# Antibody substitutions against phosphomevalonate dehydratase

The target is the small subunit of phosphomevalonate dehydratase from Methanococcoides burtonii.

Target sequence: MVTIKIECRTIARGVAEGEVLLSEDALSFLGNVDPKTGVVVDPGHAIYGECIRDKILVFPHGKGSTVGSYVIYQLKKNNVSPAAMINIDSEPIVAVGAIISDIPLVDRLDKDPFTIFKNGDRVKVDSTSGFVELMDR

Starting antibody Fv, numbered sequentially along each chain: VH: EVQLVQSGAEVKKPGESLKISCKGSGYTFSIPGAAWVRQMPGKGLEWMGMINLNVGLTRYSPSFQGQVTISADKSITTAYLQWSSLKASDTAMYYCARLRQRGRKMRLYWGQGTLVTVSS VL: DIVMTQTPLSSPVTLGQPASISCRSSQSLLNINGYNILSWLQQRPGQPPRLLIYKASNRASGVPDRFSGSGAGTDFTLKISRVEAEDVGVYYCMQLRQLPTTFGGGTKVEIK

Co-folded model of the target and the binder:
């Protein structure tokens, strides 16, 4: 199958594939996400009510407390974490959370992910090799 | 377009059971929740509770906890509101509502309402 | 529960004149992402409610620009710059900041 590859920066190594879930809002893992269910519980958030489990979660950056790294870990322990994450530019809280949780994380894609992806696209994140593949629509 | 179509008006006697429905249509269901809102004759709006269709979890207003049951059938995109034993004070208009976030834009869809009349 | 207090209860206005409706919440409606999670609804006689304003100041699709919302934290205002006959109805503020969702008591707008 012929796919489109997009170069990116590796933040947390790994390979994962799944459906894209786009969030135009920055994500505070402490406050926006329920660590028991993976559901976004803040009604004002762009992806309110969505479940992040097994998604290729695309958001501009994390925000909020350093406790957010532990919430990402709790999501992994509860089997409701994203399959992988894509940021515009990662910040330390999400980067640390991804690393300790073994969740692939990339940023600085060569193309803006908010223009090239749509919800439901199947995407492979190969953070170890430093690229993202848009597989099939 | 997303549309919410509720079941028709009901005339009931005290003590009877009732289950009313709210069916969503017009797209692939990316709208995760359904809420029920009561409006007693001549009165304001009261949020009764909601269900998240994706995970099946319900939340009730404290005033309605134990008074009604909210449920859903995701396969036909339908939410339900149910009484085991109606009272005359349950006479009201009942609306379903669904909140959709699409990016940073919010849309709130309302059903047409189901009038429930409970009288002897 | 967040209590929503709405004033006035009734707002009779002369056609073409402005109307202003106030809503106060018992707690701040500002969320962690910096949005005020306050909406305004319009209910025309015999109809279901309709969303007018969300996140304090954003007009919903299809809402005329004579409707505007403002405010932050605990104090919010809906303004109708020039009331038209079709604006008759009851207006509610609604908070979605936390469950249970709660409404103001409503403001009846009518032409005098």
């Amino acid at each position: 199958m012929v796919t489109i590859k997009i170069e990116c920066r590796t933040i947390a190594r790994g390979v994962a594939e799944g459906e894209v879930l786009l969030s135009e809002d920055a994500l505070s893992f402490l406050g926006n996400v329920d660590p028991k269910t993976g559901v976004v519980v803040d009604p004002g958030h762009a992806i309110y009510g969505e479940c992040i489990r097994d998604k290729i979660l695309v958001f501009p950056h994390g925000k909020g407390s350093t406790v957010g790294s532990y919430v990402i870990y709790q999501l992994k322990k509860n089997n409701v974490s994203p399959a992988a994450m894509i940021n515009i530019d990662s910040e330390p809280i999400v980067a640390v959370g991804a690393i300790i949780s073994d969740i692939p994380l990339v940023d600085r894609l060569d193309k803006d992910p908010f223009t090239i992806f749509k919800n439901g696209d199947r995407v492979k994140v190969d953070s170890t090799s430093g690229f993202v593949e848009l597989m099939d629509r | 377009e997303v549309q919410l179509v509720q079941s028709g008006a009901e005339v009931k006697k005290p003590g009877e059971s009732l289950k009313i429905s709210c069916k969503g249509s017009g797209y692939t269901f990316s709208i995760p929740g359904a809420a029920w809102v009561r409006q007693m004759p001549g009165k304001g709006l009261e949020w009764m509770g909601m269900i998240n269709l994706n995970v099946g979890l319900t939340r009730y207003s404290p005033s309605f906890q134990g008074q009604v049951t909210i449920s859903a059938d995701k396969s036909i995109t339908t939410a339900y509101l149910q009484w085991s034993s109606l009272k005359a004070s349950d006479t009201a208009m009942y609306y379903c509502a669904r909140l959709r976030q699409r990016g940073r834009k919010m849309r709130l869809y309302w059903g047409q309402g189901t009038l429930v009349t409970v009288s002897s | 529960d967040i209590v929503m207090t709405q004033t006035p209860l009734s707002s009779p206005v002369t056609l073409g004149q402005p109307a202003s409706i106030s809503c106060r919440s018992s707690q701040s409606l500002l969320n962690i992402n910096g949005y005020n999670i306050l909406s305004w609804l319009q209910q025309r006689p015999g109809q279901p409610p309709r969303l007018l304003i969300y996140k304090a100041s954003n007009r919903a699709s299809g809402v005329p620009d004579r409707f505007s919302g403002s405010g932050a934290g605990t104090d919010f205002t809906l303004k109708i710059s020039r009331v038209e006959a079709e604006d008759v109805g009851v207006y509610y503020c609604m908070q979605l900041r936390q469950l249970p969702t709660t409404f103001g008591g409503g403001t009846k707008v009518e032409i005098k």

All structures and changes in binding here come from prediction, not measurement.

## Heavy R104->G / light L99->V

What happens when CDR-H3 loses an arginine and a CDR-L3 leucine shrinks?

Result: The variant is a far poorer predicted binder than the start and cannot be placed reliably. Heavy R104 originally hydrogen-bonds to the target's E24 backbone and forms a salt bridge with D25, while light L99 has no consistent contact. Losing arginine is the likelier cause, though neither substitution is isolated.

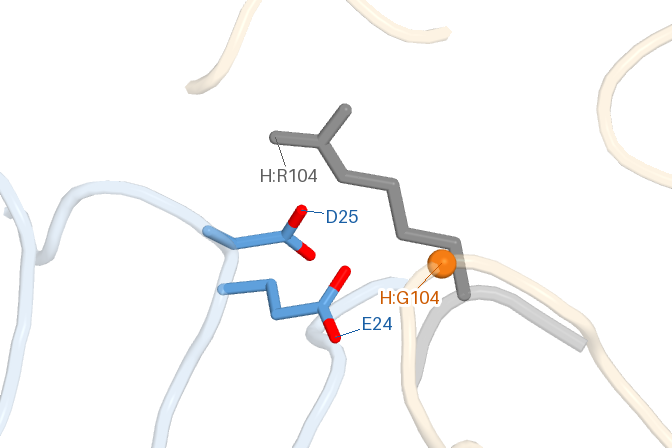
Heavy R104->G, with the old side chain gray, the new orange, and target E24 and D25 blue. Dashes in these pictures mark polar contacts in a single prediction; some don't hold up in repeat predictions, and the text doesn't count them.

## Heavy Q101->M / light N31->Q

How do methionine in CDR-H3 and a longer amide in CDR-L1 fare?

Result: This pair is far inferior by the score, leaving the pose uncertain. In the start, heavy Q101 hydrogen-bonds to the backbone of target P43 and H45, and light N31 to target D42. Methionine cannot replace those backbone bonds, but either substitution could be responsible.

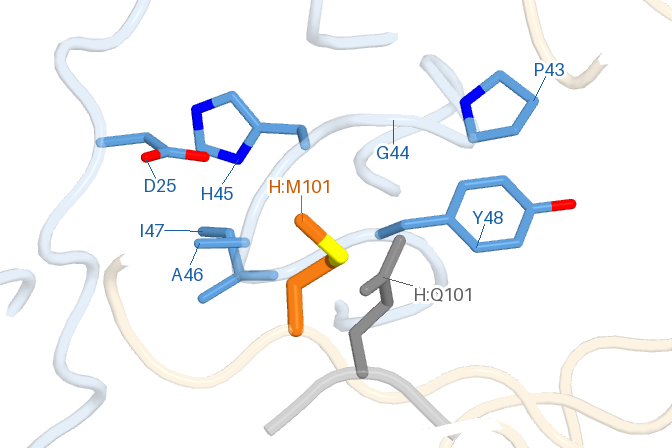
Heavy Q101->M with target D25 and P43 through Y48.

## Heavy Q101->N

What if this CDR-H3 amide is shortened?

Result: The variant is a better predicted binder and becomes the running best. Asparagine keeps the bonds to target P43 and H45 and the contact with A46, while heavy L99 now reaches target P43. The shorter side chain may draw the loop closer.

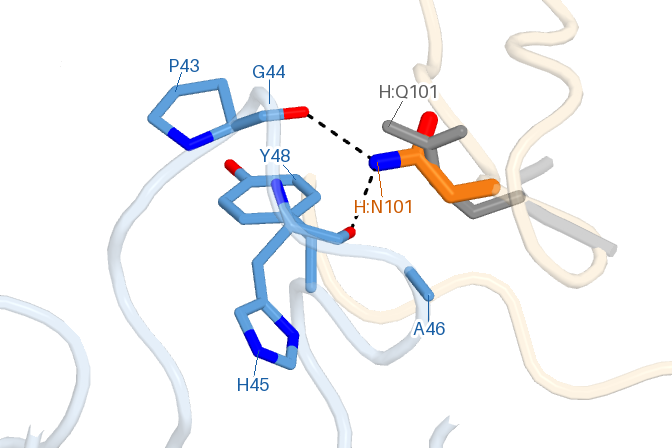
Heavy Q101->N with target P43 through A46 and Y48.

## Heavy G103->N / light I37->Q

What do new amides in CDR-H3 and CDR-L1 do?

Result: The pair is superior by the score and is carried forward. Light Q37 hydrogen-bonds to the backbone of target G44, which isoleucine only grazes, while heavy 103 stays peripheral. Heavy N52 and L57 gain contacts as light Y35 and K55 lose some. The new bond plausibly helps, but the credit belongs to the pair.

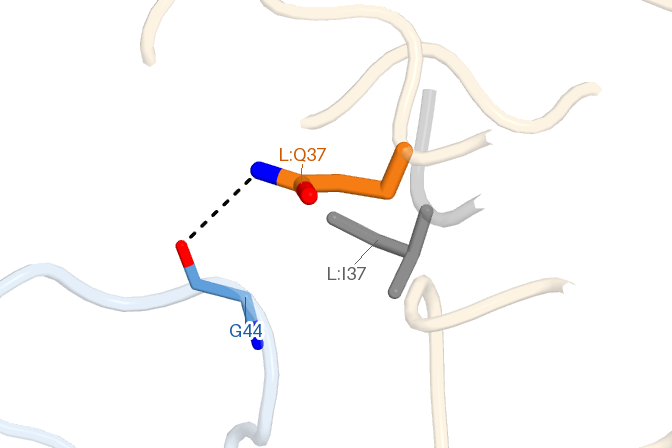
Light I37->Q with target G44.

## Light Y35->Q

Does swapping this CDR-L1 ring for an amide matter?

Result: Predicted binding is about level, so the running best stands. Glutamine hydrogen-bonds to target D25, which tyrosine only brushes. Light I32 loses its backbone bond to target K63, perhaps cancelling the gain.

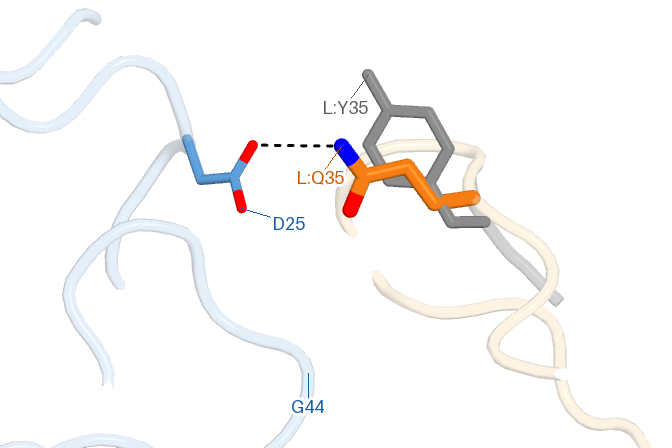
Light Y35->Q with target D25 and G44.

## Light N33->I

What if a nearby CDR-L1 asparagine turns hydrophobic?

Result: A far poorer predicted binder emerges. Isoleucine still lies against target D25 and A26 but loses the hydrogen bond to the A26 backbone. Covering a polar group without offering it a partner is probably costly.

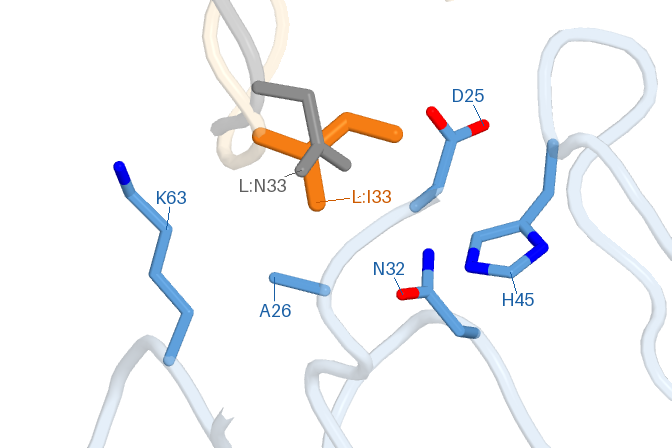
Light N33->I with target D25, A26, N32, H45 and K63.

## Light Q37->L

Can leucine stand in for this CDR-L1 glutamine?

Result: Leucine is inferior by the score. It touches target G44 without bonding to its backbone, and the pose moves. As with the original isoleucine, hydrophobic contact seems a weak substitute for that bond.

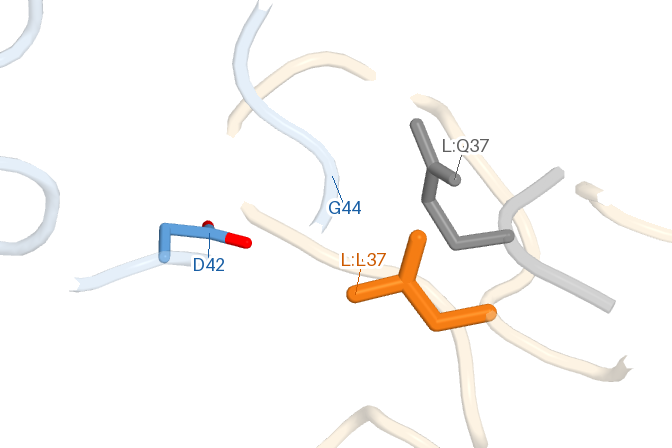
Light Q37->L with target D42 and G44.

## Heavy F29->K / heavy N52->F

What follows from lysine in CDR-H1 and phenylalanine in CDR-H2?

Result: The variant roughly ties the running best and is not kept. Heavy F52 trades asparagine's bond to the target's G49 backbone for broader packing across V39, V41, Y48 and G49. Heavy 29 has no stable contact either way. Losses elsewhere, including heavy R104's salt bridge to target E24, may offset the packing.

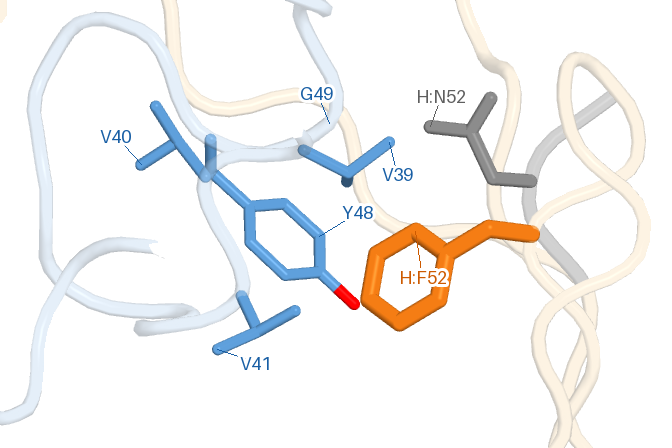
Heavy N52->F with target V39 through V41, Y48 and G49.

## Heavy N101->M / heavy N103->G

How does CDR-H3 respond to giving up these amides?

Result: By the score, the variant is far inferior. Methionine still meets target H45 and A46, but the backbone bonds to P43 and H45 vanish and the antibody shifts. Heavy 103 is marginal with either residue, so suspicion falls on methionine.

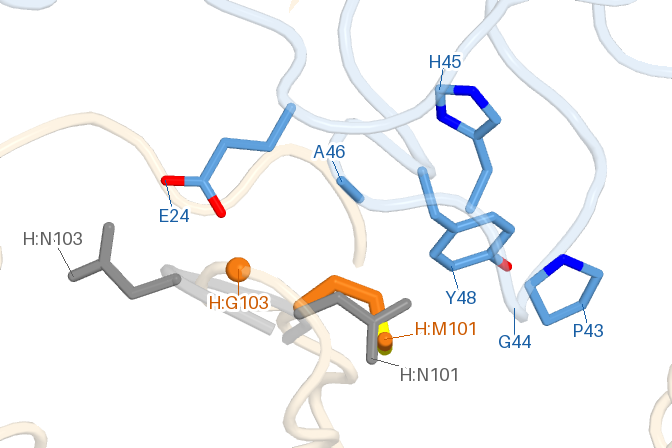
Heavy N101->M / heavy N103->G with target E24, P43 through A46 and Y48.

## Heavy N52->F / light T101->I

What if the CDR-H2 phenylalanine comes with isoleucine in CDR-L3?

Result: This is a slightly better predicted binder and the new running best. Heavy F52 again covers target V39, V41, Y48 and G49, and heavy N54 takes over bonding to the G49 backbone. Light 101 loses a faint contact with target P43. The ring may help, but its effect is not isolated.

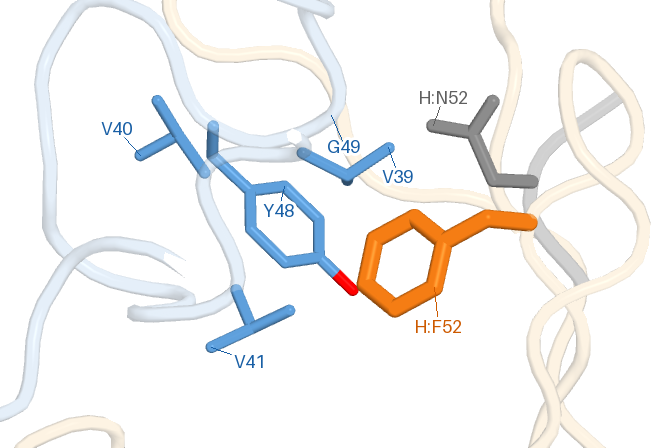
Heavy N52->F with target V39 through V41, Y48 and G49.

## Heavy F29->K

What does the CDR-H1 lysine do alone?

Result: Predicted binding hardly changes, and phenylalanine stays. Neither residue engages the target consistently, which probably explains the tolerance.

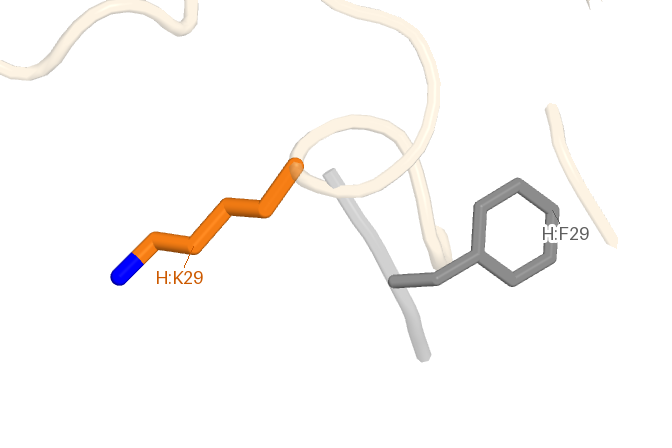
Heavy F29->K, with the old binder laid onto the new pose and no target residue close enough to draw.

## Light Q98->Y

Does an aromatic ring here in CDR-L3 make a difference?

Result: The variant is comparable by the score and is set aside. Neither side chain holds a target contact, and neighbouring light L99 loses its contact with target P43 at little apparent cost.

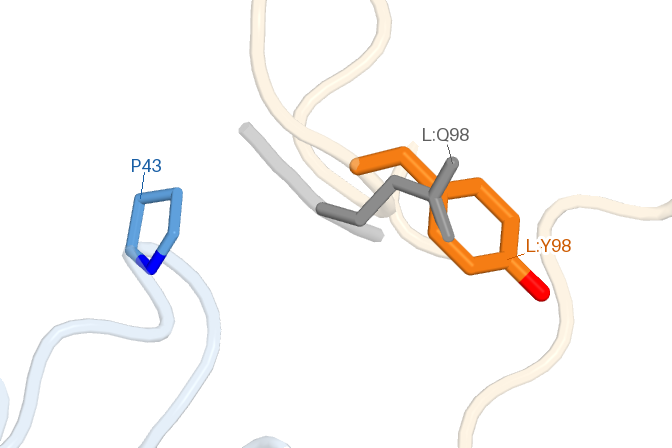
Light Q98->Y with target P43.

## Heavy V55->Y

How does a larger residue fare at this CDR-H2 position?

Result: Tyrosine gives a poorer predicted binder. It keeps valine's contact with target V39 but exchanges T37 for C51, and heavy N54 loses its bond to target G49. The ring may be too bulky to let the loop settle.

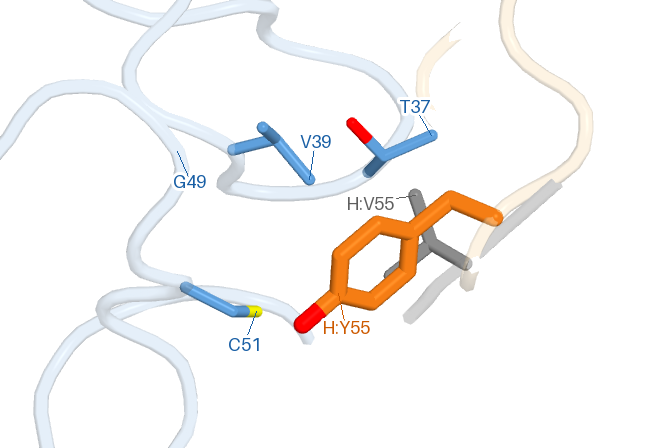
Heavy V55->Y with target T37, V39, G49 and C51.

## Light I32->V

What does trimming a carbon from this CDR-L1 residue do?

Result: Valine is inferior by the score. It makes a backbone hydrogen bond to target K63 but lacks isoleucine's packing against S28 and K63, suggesting that reach matters. Heavy R104 also loses its bonds to target E24.

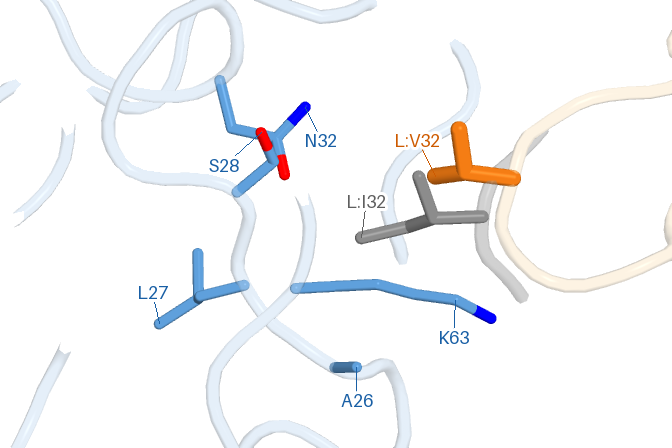
Light I32->V with target A26 through S28, N32 and K63.

## Heavy L99->V

And what about shortening a CDR-H3 leucine?

Result: The variant is on a par by the score, so leucine remains. Both residues rest against target Y48, which apparently accepts either size.

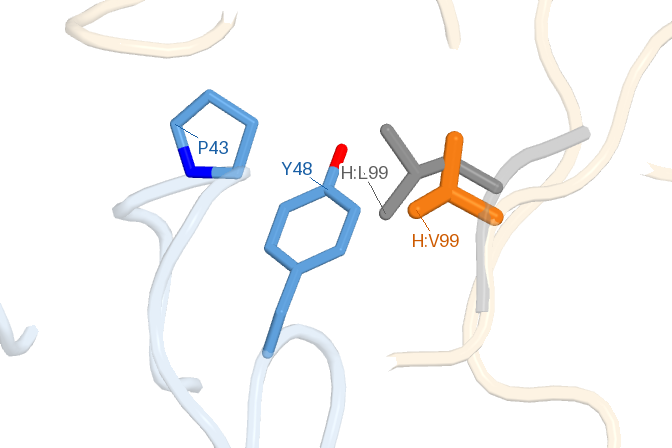
Heavy L99->V with target P43 and Y48.

## Heavy R59->N

What happens when CDR-H2 gives up a positive charge?

Result: Predicted binding is essentially unchanged, and arginine is retained. The salt bridge to target D34 disappears. Either it contributes little, or heavy R102's new contacts with target Y48 and E50 compensate.

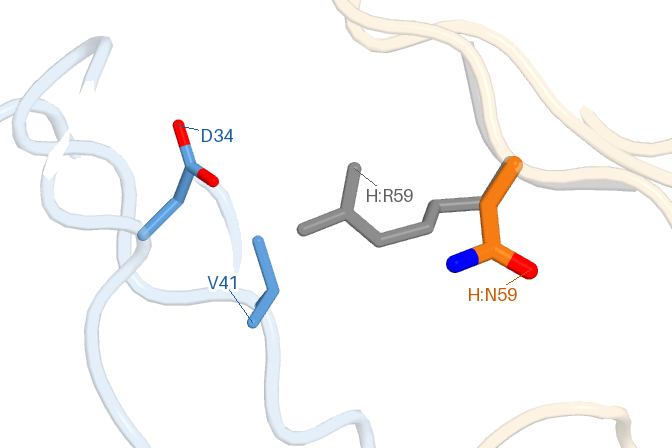
Heavy R59->N with target D34 and V41.

## Heavy A34->I

What does extra hydrophobic bulk in CDR-H1 do?

Result: Slightly superior by the score, this variant becomes the running best. Neither residue touches the target consistently, so the contacts leave the gain unexplained.

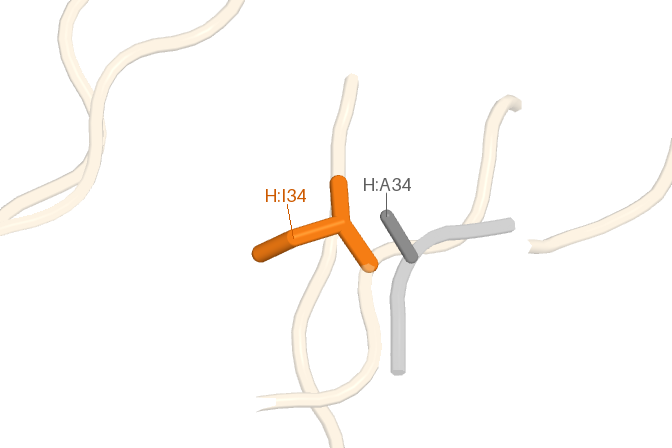
Heavy A34->I, with no target residue close enough to draw.

## What does this target want?

The overall best carries heavy A34->I / N52->F / Q101->N / G103->N and light I37->Q / T101->I. It is a far better predicted binder than the start, with a confidently modelled interface.

Final sequence: VH: EVQLVQSGAEVKKPGESLKISCKGSGYTFSIPGIAWVRQMPGKGLEWMGMIFLNVGLTRYSPSFQGQVTISADKSITTAYLQWSSLKASDTAMYYCARLRNRNRKMRLYWGQGTLVTVSS VL: DIVMTQTPLSSPVTLGQPASISCRSSQSLLNINGYNQLSWLQQRPGQPPRLLIYKASNRASGVPDRFSGSGAGTDFTLKISRVEAEDVGVYYCMQLRQLPITFGGGTKVEIK

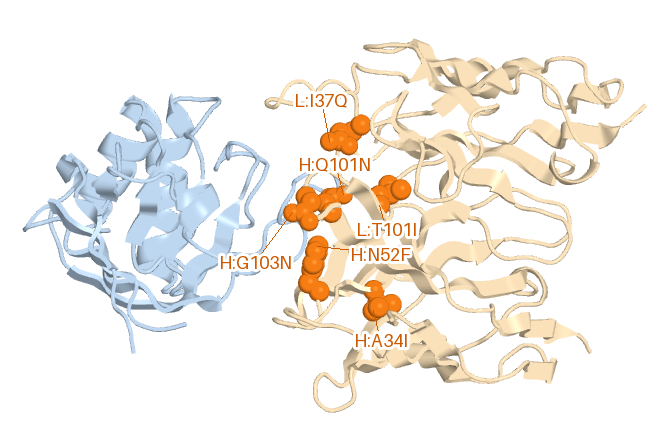
The final complex, with the target pale blue, the binder pale orange and the changed side chains as orange spheres.

The predictions favor amides that hydrogen-bond to the target's loop backbone: heavy N101 to P43 and H45, light Q37 to G44, and light N33 to A26. They also appear to favor arginine at heavy 104, beside the target's acidic E24 and D25.

Around these polar contacts, they favor hydrophobic residues of fitting size: light I32 against target S28 and K63, and compact heavy V55 against target T37 and V39. Heavy F52 fits the target's V39, V41 and Y48 patch, though its own benefit is uncertain. Heavy 29, 59 and 99 and light 35 and 98 tolerate the substitutions tried.

The predictions argue against replacing the backbone-binding amides with hydrophobic residues, shortening light I32 or putting a large ring at heavy 55.